User: The target is an MmcQ/YjbR family DNA-binding protein from Bacteroidales.

Target sequence: MDIESLREYCLSLPLTTEDSAFGEGILLFRVGGRIFGCLSLDGDDYFALKCNPEYAIELRETHEEIDGAYHWNKKYWNQLRLSGSLPDELIKSLIRHSYSEVVKKLTKRMRTEHPEITEIHGEA

Starting nanobody, numbered sequentially along the chain: QLQLVESGGGLVQAGGSLRLSCTASGSAIVMGWFRQGPGKEREFVAYIYVGSGNTYYADSVKGRFTISRDNAKNTLYLQMNSLKSEDTAVYYCAALISLETSTKVWGKGTRVTVSS

Co-folded model of the target and the binder:
Amino acid sequence: MDIESLREYCLSLPLTTEDSAFGEGILLFRVGGRIFGCLSLDGDDYFALKCNPEYAIELRETHEEIDGAYHWNKKYWNQLRLSGSLPDELIKSLIRHSYSEVVKKLTKRMRTEHPEITEIHGEA
Amino acid sequence: QLQLVESGGGLVQAGGSLRLSCTASGSAIVMGWFRQGPGKEREFVAYIYVGSGNTYYADSVKGRFTISRDNAKNTLYLQMNSLKSEDTAVYYCAALISLETSTKVWGKGTRVTVSS
Repeated sequence: MDIESLREYCLSLPLTTEDSAFGEGILLFRVGGRIFGCLSLDGDDYFALKCNPEYAIELRETHEEIDGAYHWNKKYWNQLRLSGSLPDELIKSLIRHSYSEVVKKLTKRMRTEHPEITEIHGEA
Repeated sequence: QLQLVESGGGLVQAGGSLRLSCTASGSAIVMGWFRQGPGKEREFVAYIYVGSGNTYYADSVKGRFTISRDNAKNTLYLQMNSLKSEDTAVYYCAALISLETSTKVWGKGTRVTVSS
């Protein structure tokens, strides 16, 4: 999955914004102001995503391209090496999974005002 | 509170080299350099992840500039080779201290002038 397609998919999700954390090479994707994805373009093109803790361990055990996210709480965050061979549909499923995990942490008011964000489901 | 102090700026001839230093009083997630040339907006130059050591460069400096860090001295370096007049700028050290809030700390800058 190329970087532009990944950006487009993230931004296709409701109430999603993109901003730069530190110049050109670190992109943040947020839902309701909270980060659900971080794209680092520093050689291996790592993509950090939030994940259910048990599922996160399972993914790391079954995919060499998936590790605990280095600068994140590894209990809840994986990173995907995009230069590997992860299937596009798996990447999209993990994006939706991260999005939904972050939406659970938003305020009740946010979810009530934007009910479309609660309709995204992230397991294939 | 994290403080950043740059040094190493000065006057250098085109084609020459210069090394900038930035000493940090604490830890950060990412450290890097930005620059602002005369009459221009501040632009990204390079960064390094403090933990992994992974680096990223703006296209305009790729192959000429090298960012590095000395963990023992908590010091960030920018080695600038093959300098051009368009590299003339105030160079700012910056540190990202929180990804969640995108919170950055800035140095006061060090001036680099490249003469022809």

All structures and binding effects here come from computation rather than measurement.

What does A94I do, at the base of the binder's CDR3 loop?

Reply: It brings a large predicted loss. Binder Ala94 rests against target Phe22, and with isoleucine there the complex cannot be modelled reliably. Several other binder side chains gather around the same ring, so there is probably little room for more than a methyl group. The starting design remains the current lead.

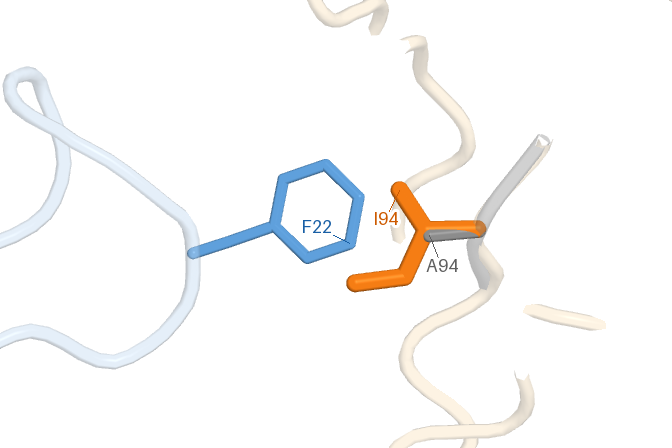
A94I overlaid on the earlier pose near target Phe22, with the old side chain gray, the new one orange and target residues blue. Dashes in these pictures mark polar contacts in a single prediction; the description keeps to bonds found in a majority of the models.

User: What about N54H, in CDR2?

Reply: Predicted binding is stronger, and this candidate becomes the current lead. Binder Asn54 simply lies against target Asp42. Histidine keeps that contact, adds a hydrogen bond to Asp42 and reaches target Tyr46, so its ring seems to offer both a donor for the acid and more surface for packing. Elsewhere, binder Ser102 gains a hydrogen bond to target Asp19, while binder Tyr47 and Tyr49 lose touch with Asp42.

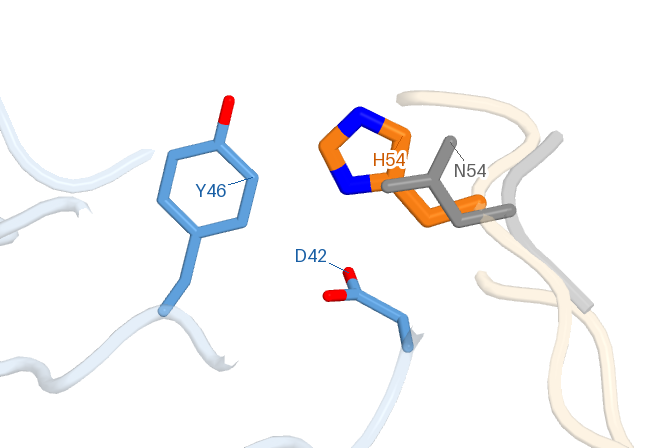
N54H with target Asp42 and Tyr46.

User: How does G51D fare, in the same loop?

Reply: It is predicted to be harmless, though no improvement. Binder Gly51 only grazes target Tyr70 and His71, whereas aspartate settles against His71. The added contact apparently brings no net benefit, and the current lead keeps its glycine.

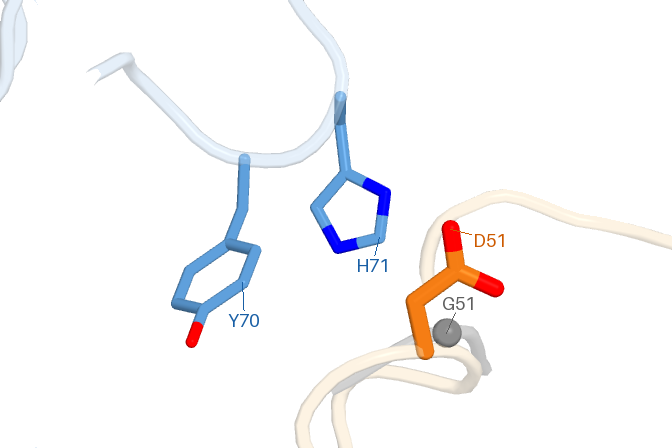
G51D with target Tyr70 and His71.

User: And G51Q?

Reply: Predicted binding is essentially unchanged. Glutamine also turns glycine's glancing approach into contact with target His71. An acidic and a neutral side chain give the same result, which suggests that charge matters little here. The mutation is not kept.

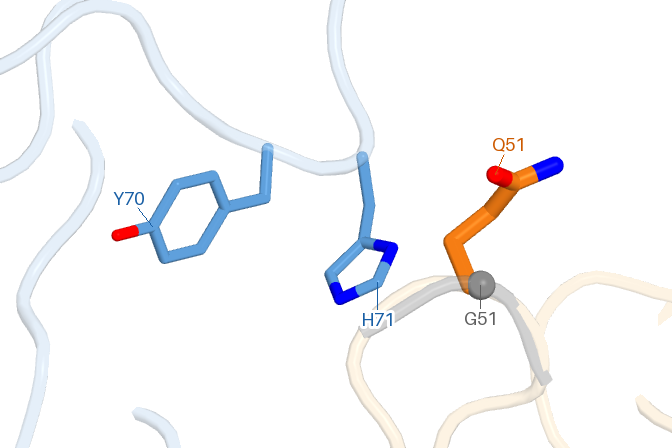
G51Q with target Tyr70 and His71.

User: What happens with S102T, in CDR3?

Reply: This is a predicted loss, so serine stays. Binder Ser102 hydrogen-bonds to target Asp19 and Arg30, while threonine gives up those bonds and leans on target Ala21. Nearby, binder Glu100 loses its backbone hydrogen bond to Arg30, its salt bridge with target Arg34 and its contact with target Ile35. Threonine still has a hydroxyl, but its extra methyl may nudge the loop out of position.

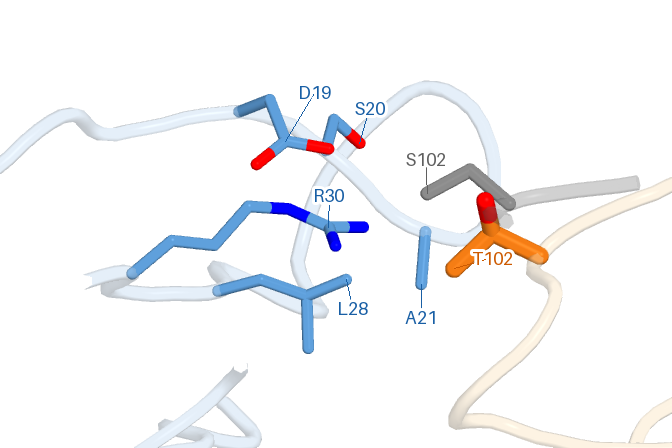
S102T with target Asp19, Ala21 and Arg30.

User: What about S102G instead?

Reply: Predicted binding is much weaker, and the current lead stands. With no hydroxyl, glycine loses the bonds to target Asp19 and Arg30 and only brushes Arg30 and Ile35. Binder Glu100 again loses its hold on those last two residues, and binder Leu96 parts from target Ala21. Greater loop flexibility may add to the cost.

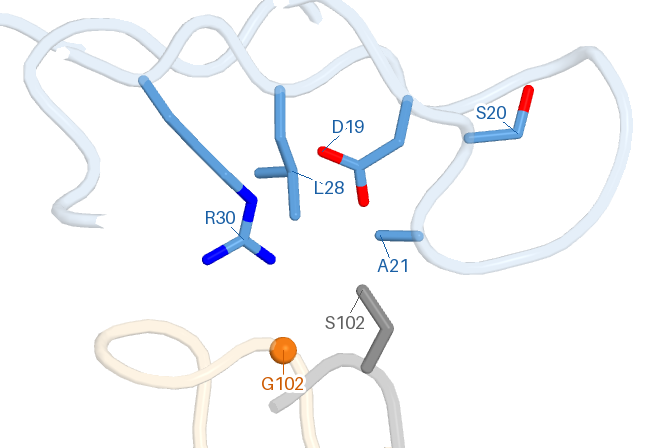
S102G with target Asp19, Ala21 and Arg30.

User: What does I29M do, in CDR1?

Reply: It is predicted to be neutral. Methionine lies against target His71 just as binder Ile29 does, and binder Leu99 picks up a contact with target Leu28. A flexible hydrophobic side chain of similar size seems to do the same job, and isoleucine is retained.

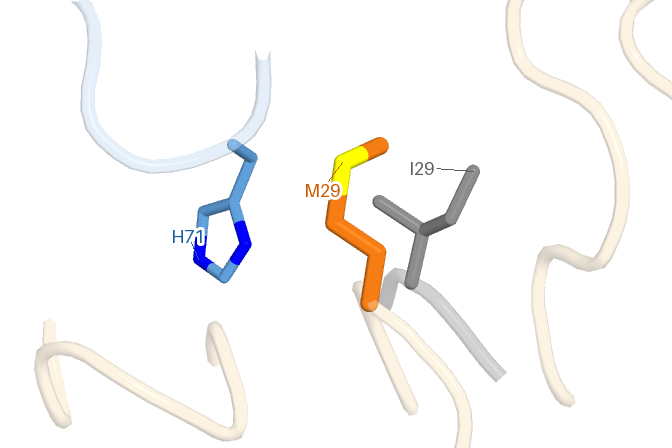
I29M with target His71.

User: Back in CDR2, how does G51Y turn out?

Reply: The predicted loss is large, and the candidate is dropped. Binder Gly51 sits at the fringe of target Tyr70 and His71, but the tyrosine variant has no dependable binding arrangement from which to read contacts. Since aspartate and glutamine are tolerated, the likely trouble is the bulk of a rigid ring rather than a need for glycine.

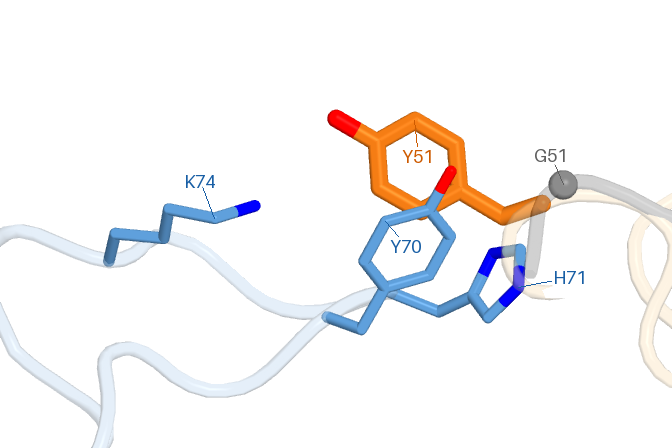
G51Y overlaid on the earlier pose, with target Tyr70, His71 and Lys74.

User: And S102W?

Reply: It is predicted to be very harmful and is not kept. The model finds no convincing way to seat this binder on the target. Tryptophan replaces the small hydroxyl that bonds to target Asp19 and Arg30 with a double ring that probably cannot fit in the same space.

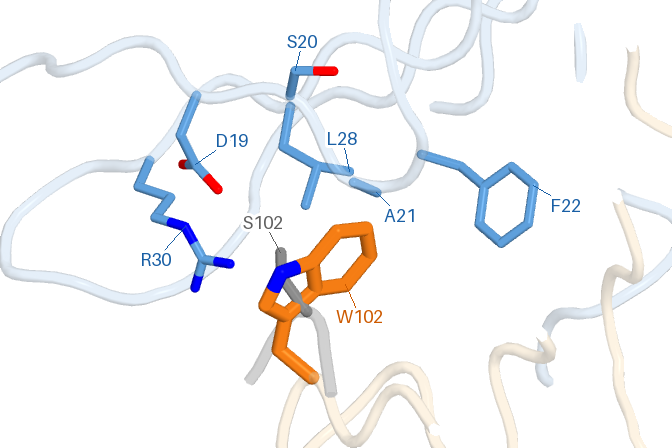
S102W overlaid on the earlier pose, with target Asp19, Ala21, Phe22 and Arg30.

User: What is the effect of Y56K, at the far end of CDR2?

Reply: Predicted binding becomes far weaker, so tyrosine stays. Binder Tyr56 lies across target Glu24, Gly25 and Leu41, whereas lysine hardly reaches Gly25 and Leu41 and forms no salt bridge with Glu24. Binder Phe34, Phe44 and Leu96 also lose contact with target Gly23, Glu24 and Ala21, respectively. A broad ring appears to suit this surface better than a complementary charge.

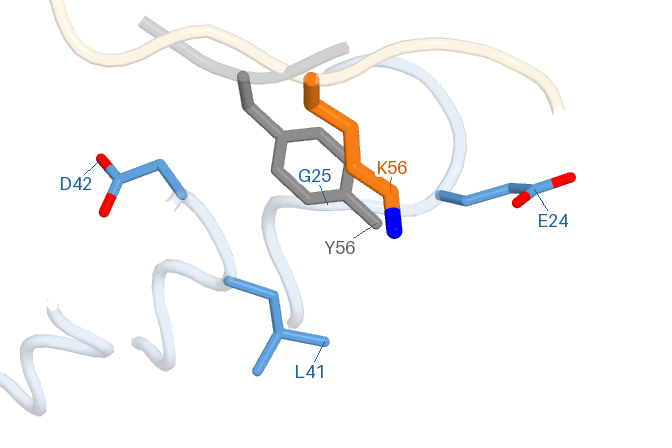
Y56K with target Glu24, Gly25, Leu41 and Asp42.

User: How about Y56I?

Reply: That is also a large predicted loss, leaving the current lead as it is. The tyrosine's fit against target Glu24, Gly25 and Leu41 gives way to a complex too uncertain to interpret. Hydrophobicity alone seems insufficient, perhaps because isoleucine lacks the ring's reach and flat face.

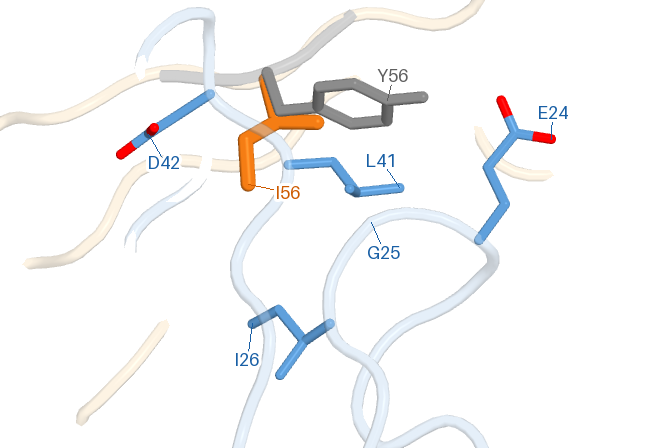
Y56I overlaid on the earlier pose, with target Glu24, Gly25 and Leu41.

User: What does H54R do?

Reply: It is predicted to be strongly harmful, and histidine is retained. Binder His54 hydrogen-bonds to target Asp42 and touches target Tyr46. Arginine still touches both and forms salt bridges with target Asp42 and Asp44, which looks attractive. Farther away, binder Val30 loses target Ile26 and binder Glu100 loses target Ile35, but the contacts do not readily explain so large a drop.

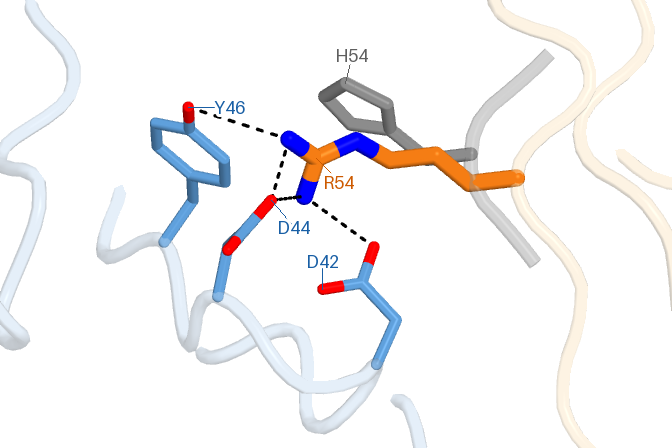
H54R with target Asp42, Asp44 and Tyr46.

User: And Y49R, also in CDR2?

Reply: This gives a large predicted gain, and the current lead now carries Y49R/N54H. Binder Tyr49 touches target Ile26, Ser40 and His71 and hydrogen-bonds to Ser40. Arginine keeps a bond to Ser40 and trades the ring's packing for salt bridges with target Asp42 and Asp44.

Around it, binder Tyr47 gains packing and a hydrogen bond with Asp42 while releasing its bond to the backbone of target Gly25, and binder His54 reaches target Gly43. Binder Val30 and Ser52 lose contact with target Ile26 and Tyr70, respectively. Position 49 probably presents a positive charge to the acidic loop at a favorable distance and angle. Placement seems essential, since arginine at 54 meets the same acids with the opposite outcome.

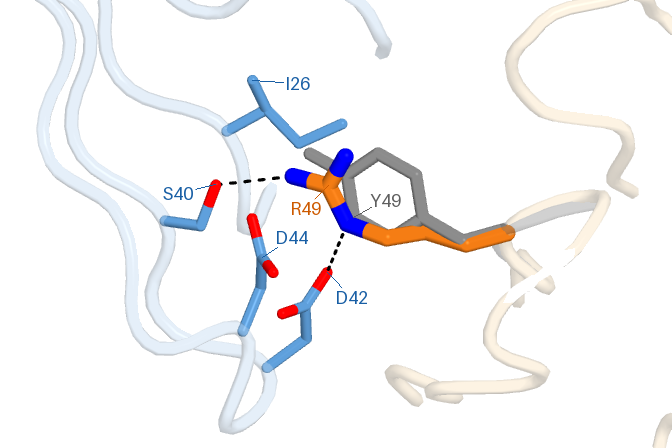
Y49R, with the old binder overlaid on the new pose, beside target Ile26, Ser40, Asp42 and Asp44.

User: What about Y47F, at the start of CDR2?

Reply: Predicted binding is weaker, so tyrosine stays. Phenylalanine preserves the ring's contacts with target Phe22, Gly25, Ile26 and Asp42 but cannot hydrogen-bond to Asp42. Binder Arg49 also loses its packing against target Asp44. The side chains differ only by a hydroxyl, which suggests that this group helps organize the polar contacts at the acidic loop.

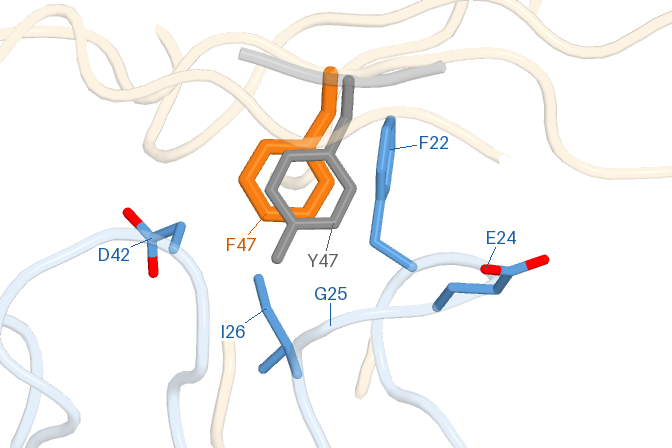
Y47F with target Phe22, Gly25, Ile26 and Asp42.

User: How does I29Y fare?

Reply: It produces a large predicted loss and is set aside. Tyrosine touches target His71 as isoleucine does, but contacts shift elsewhere. Binder Arg49, His54 and Glu100 lose packing against target Asp44, Gly43 and Trp72, respectively. In exchange, binder Tyr47 regains its bond to the target Gly25 backbone and Glu100 meets target Ile35. The larger ring may alter how the whole binder sits, though the local contact alone does not explain the result.

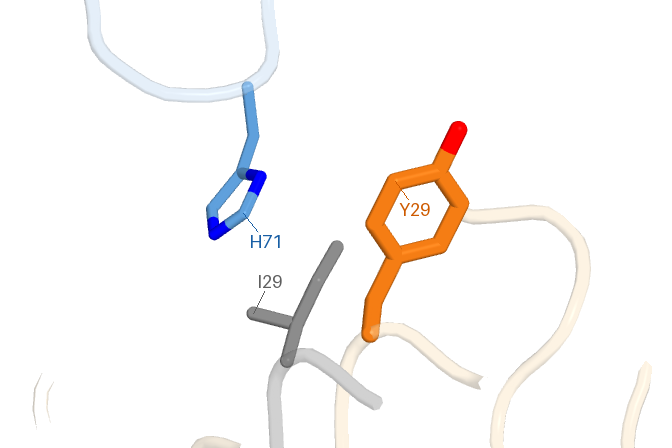
I29Y with target His71.

User: What happens with S102N?

Reply: The mutation is predicted to be harmful, and serine is kept. In the current lead, binder Ser102 only skims target Ala21, Leu28 and Arg30, and asparagine does likewise. Binder Glu100 gains a hydrogen bond to the backbone of target Asn73, while binder Leu96 loses Ala21. Serine is favored even without its earlier hydrogen bonds to the target, so it may also help shape CDR3.

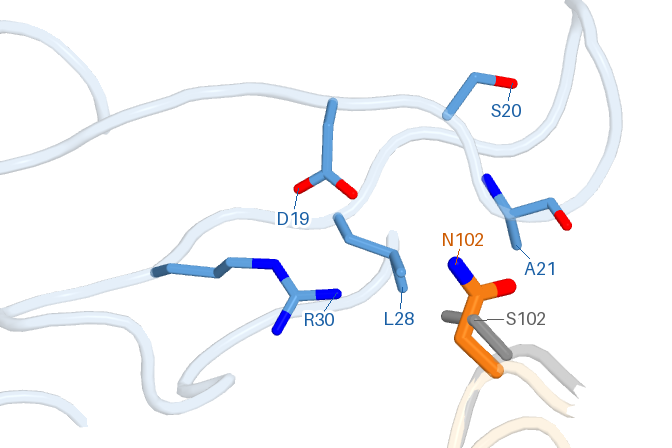
S102N with target Ala21, Leu28 and Arg30.

User: Which candidate is best overall, and what does this target want from a binder?

Reply: The best is Y49R/N54H, with a confidently modelled interface and much stronger predicted binding than the starting nanobody.

Its sequence: QLQLVESGGGLVQAGGSLRLSCTASGSAIVMGWFRQGPGKEREFVAYIRVGSGHTYYADSVKGRFTISRDNAKNTLYLQMNSLKSEDTAVYYCAALISLETSTKVWGKGTRVTVSS

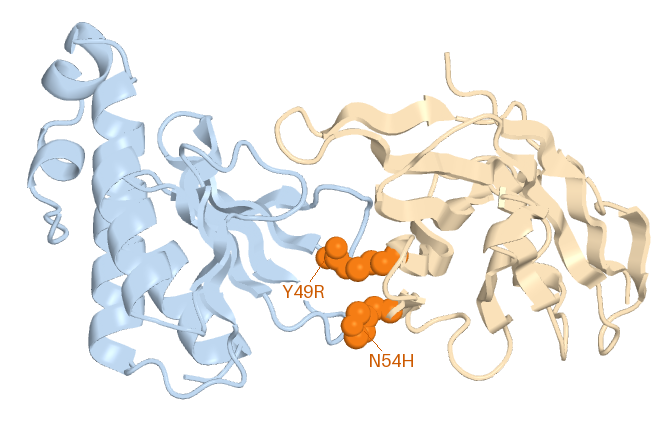
The whole final complex, with the target pale blue, the binder pale orange and the Y49R/N54H side chains as orange spheres.

The predictions favor well-placed polar partners for the target's acidic loop. Binder Arg49 pairs with target Asp42 and Asp44 and bonds to Ser40, binder His54 lies along the loop and bonds to the Asp42 backbone, and binder Tyr47 offers Asp42 its hydroxyl. Arginine at binder position 54 is disfavored despite its salt bridges.

They also favor close packing around target Phe22, which meets binder Val30, Phe34, Tyr47, Ala94, Leu96 and Lys104. Within that group, position 94 appears to need a small side chain. Beside it, binder Phe44 covers target Gly23 and Glu24, and binder position 56 does better with tyrosine against target Glu24, Gly25 and Leu41 than with lysine or isoleucine.

Near target His71, the predictions accept isoleucine or methionine at binder position 29 and glycine, aspartate or glutamine at 51. At binder position 102 they prefer serine to every replacement tried. The large aromatic side chains tried at these three positions, tyrosine at 29 or 51 and tryptophan at 102, are ones to avoid.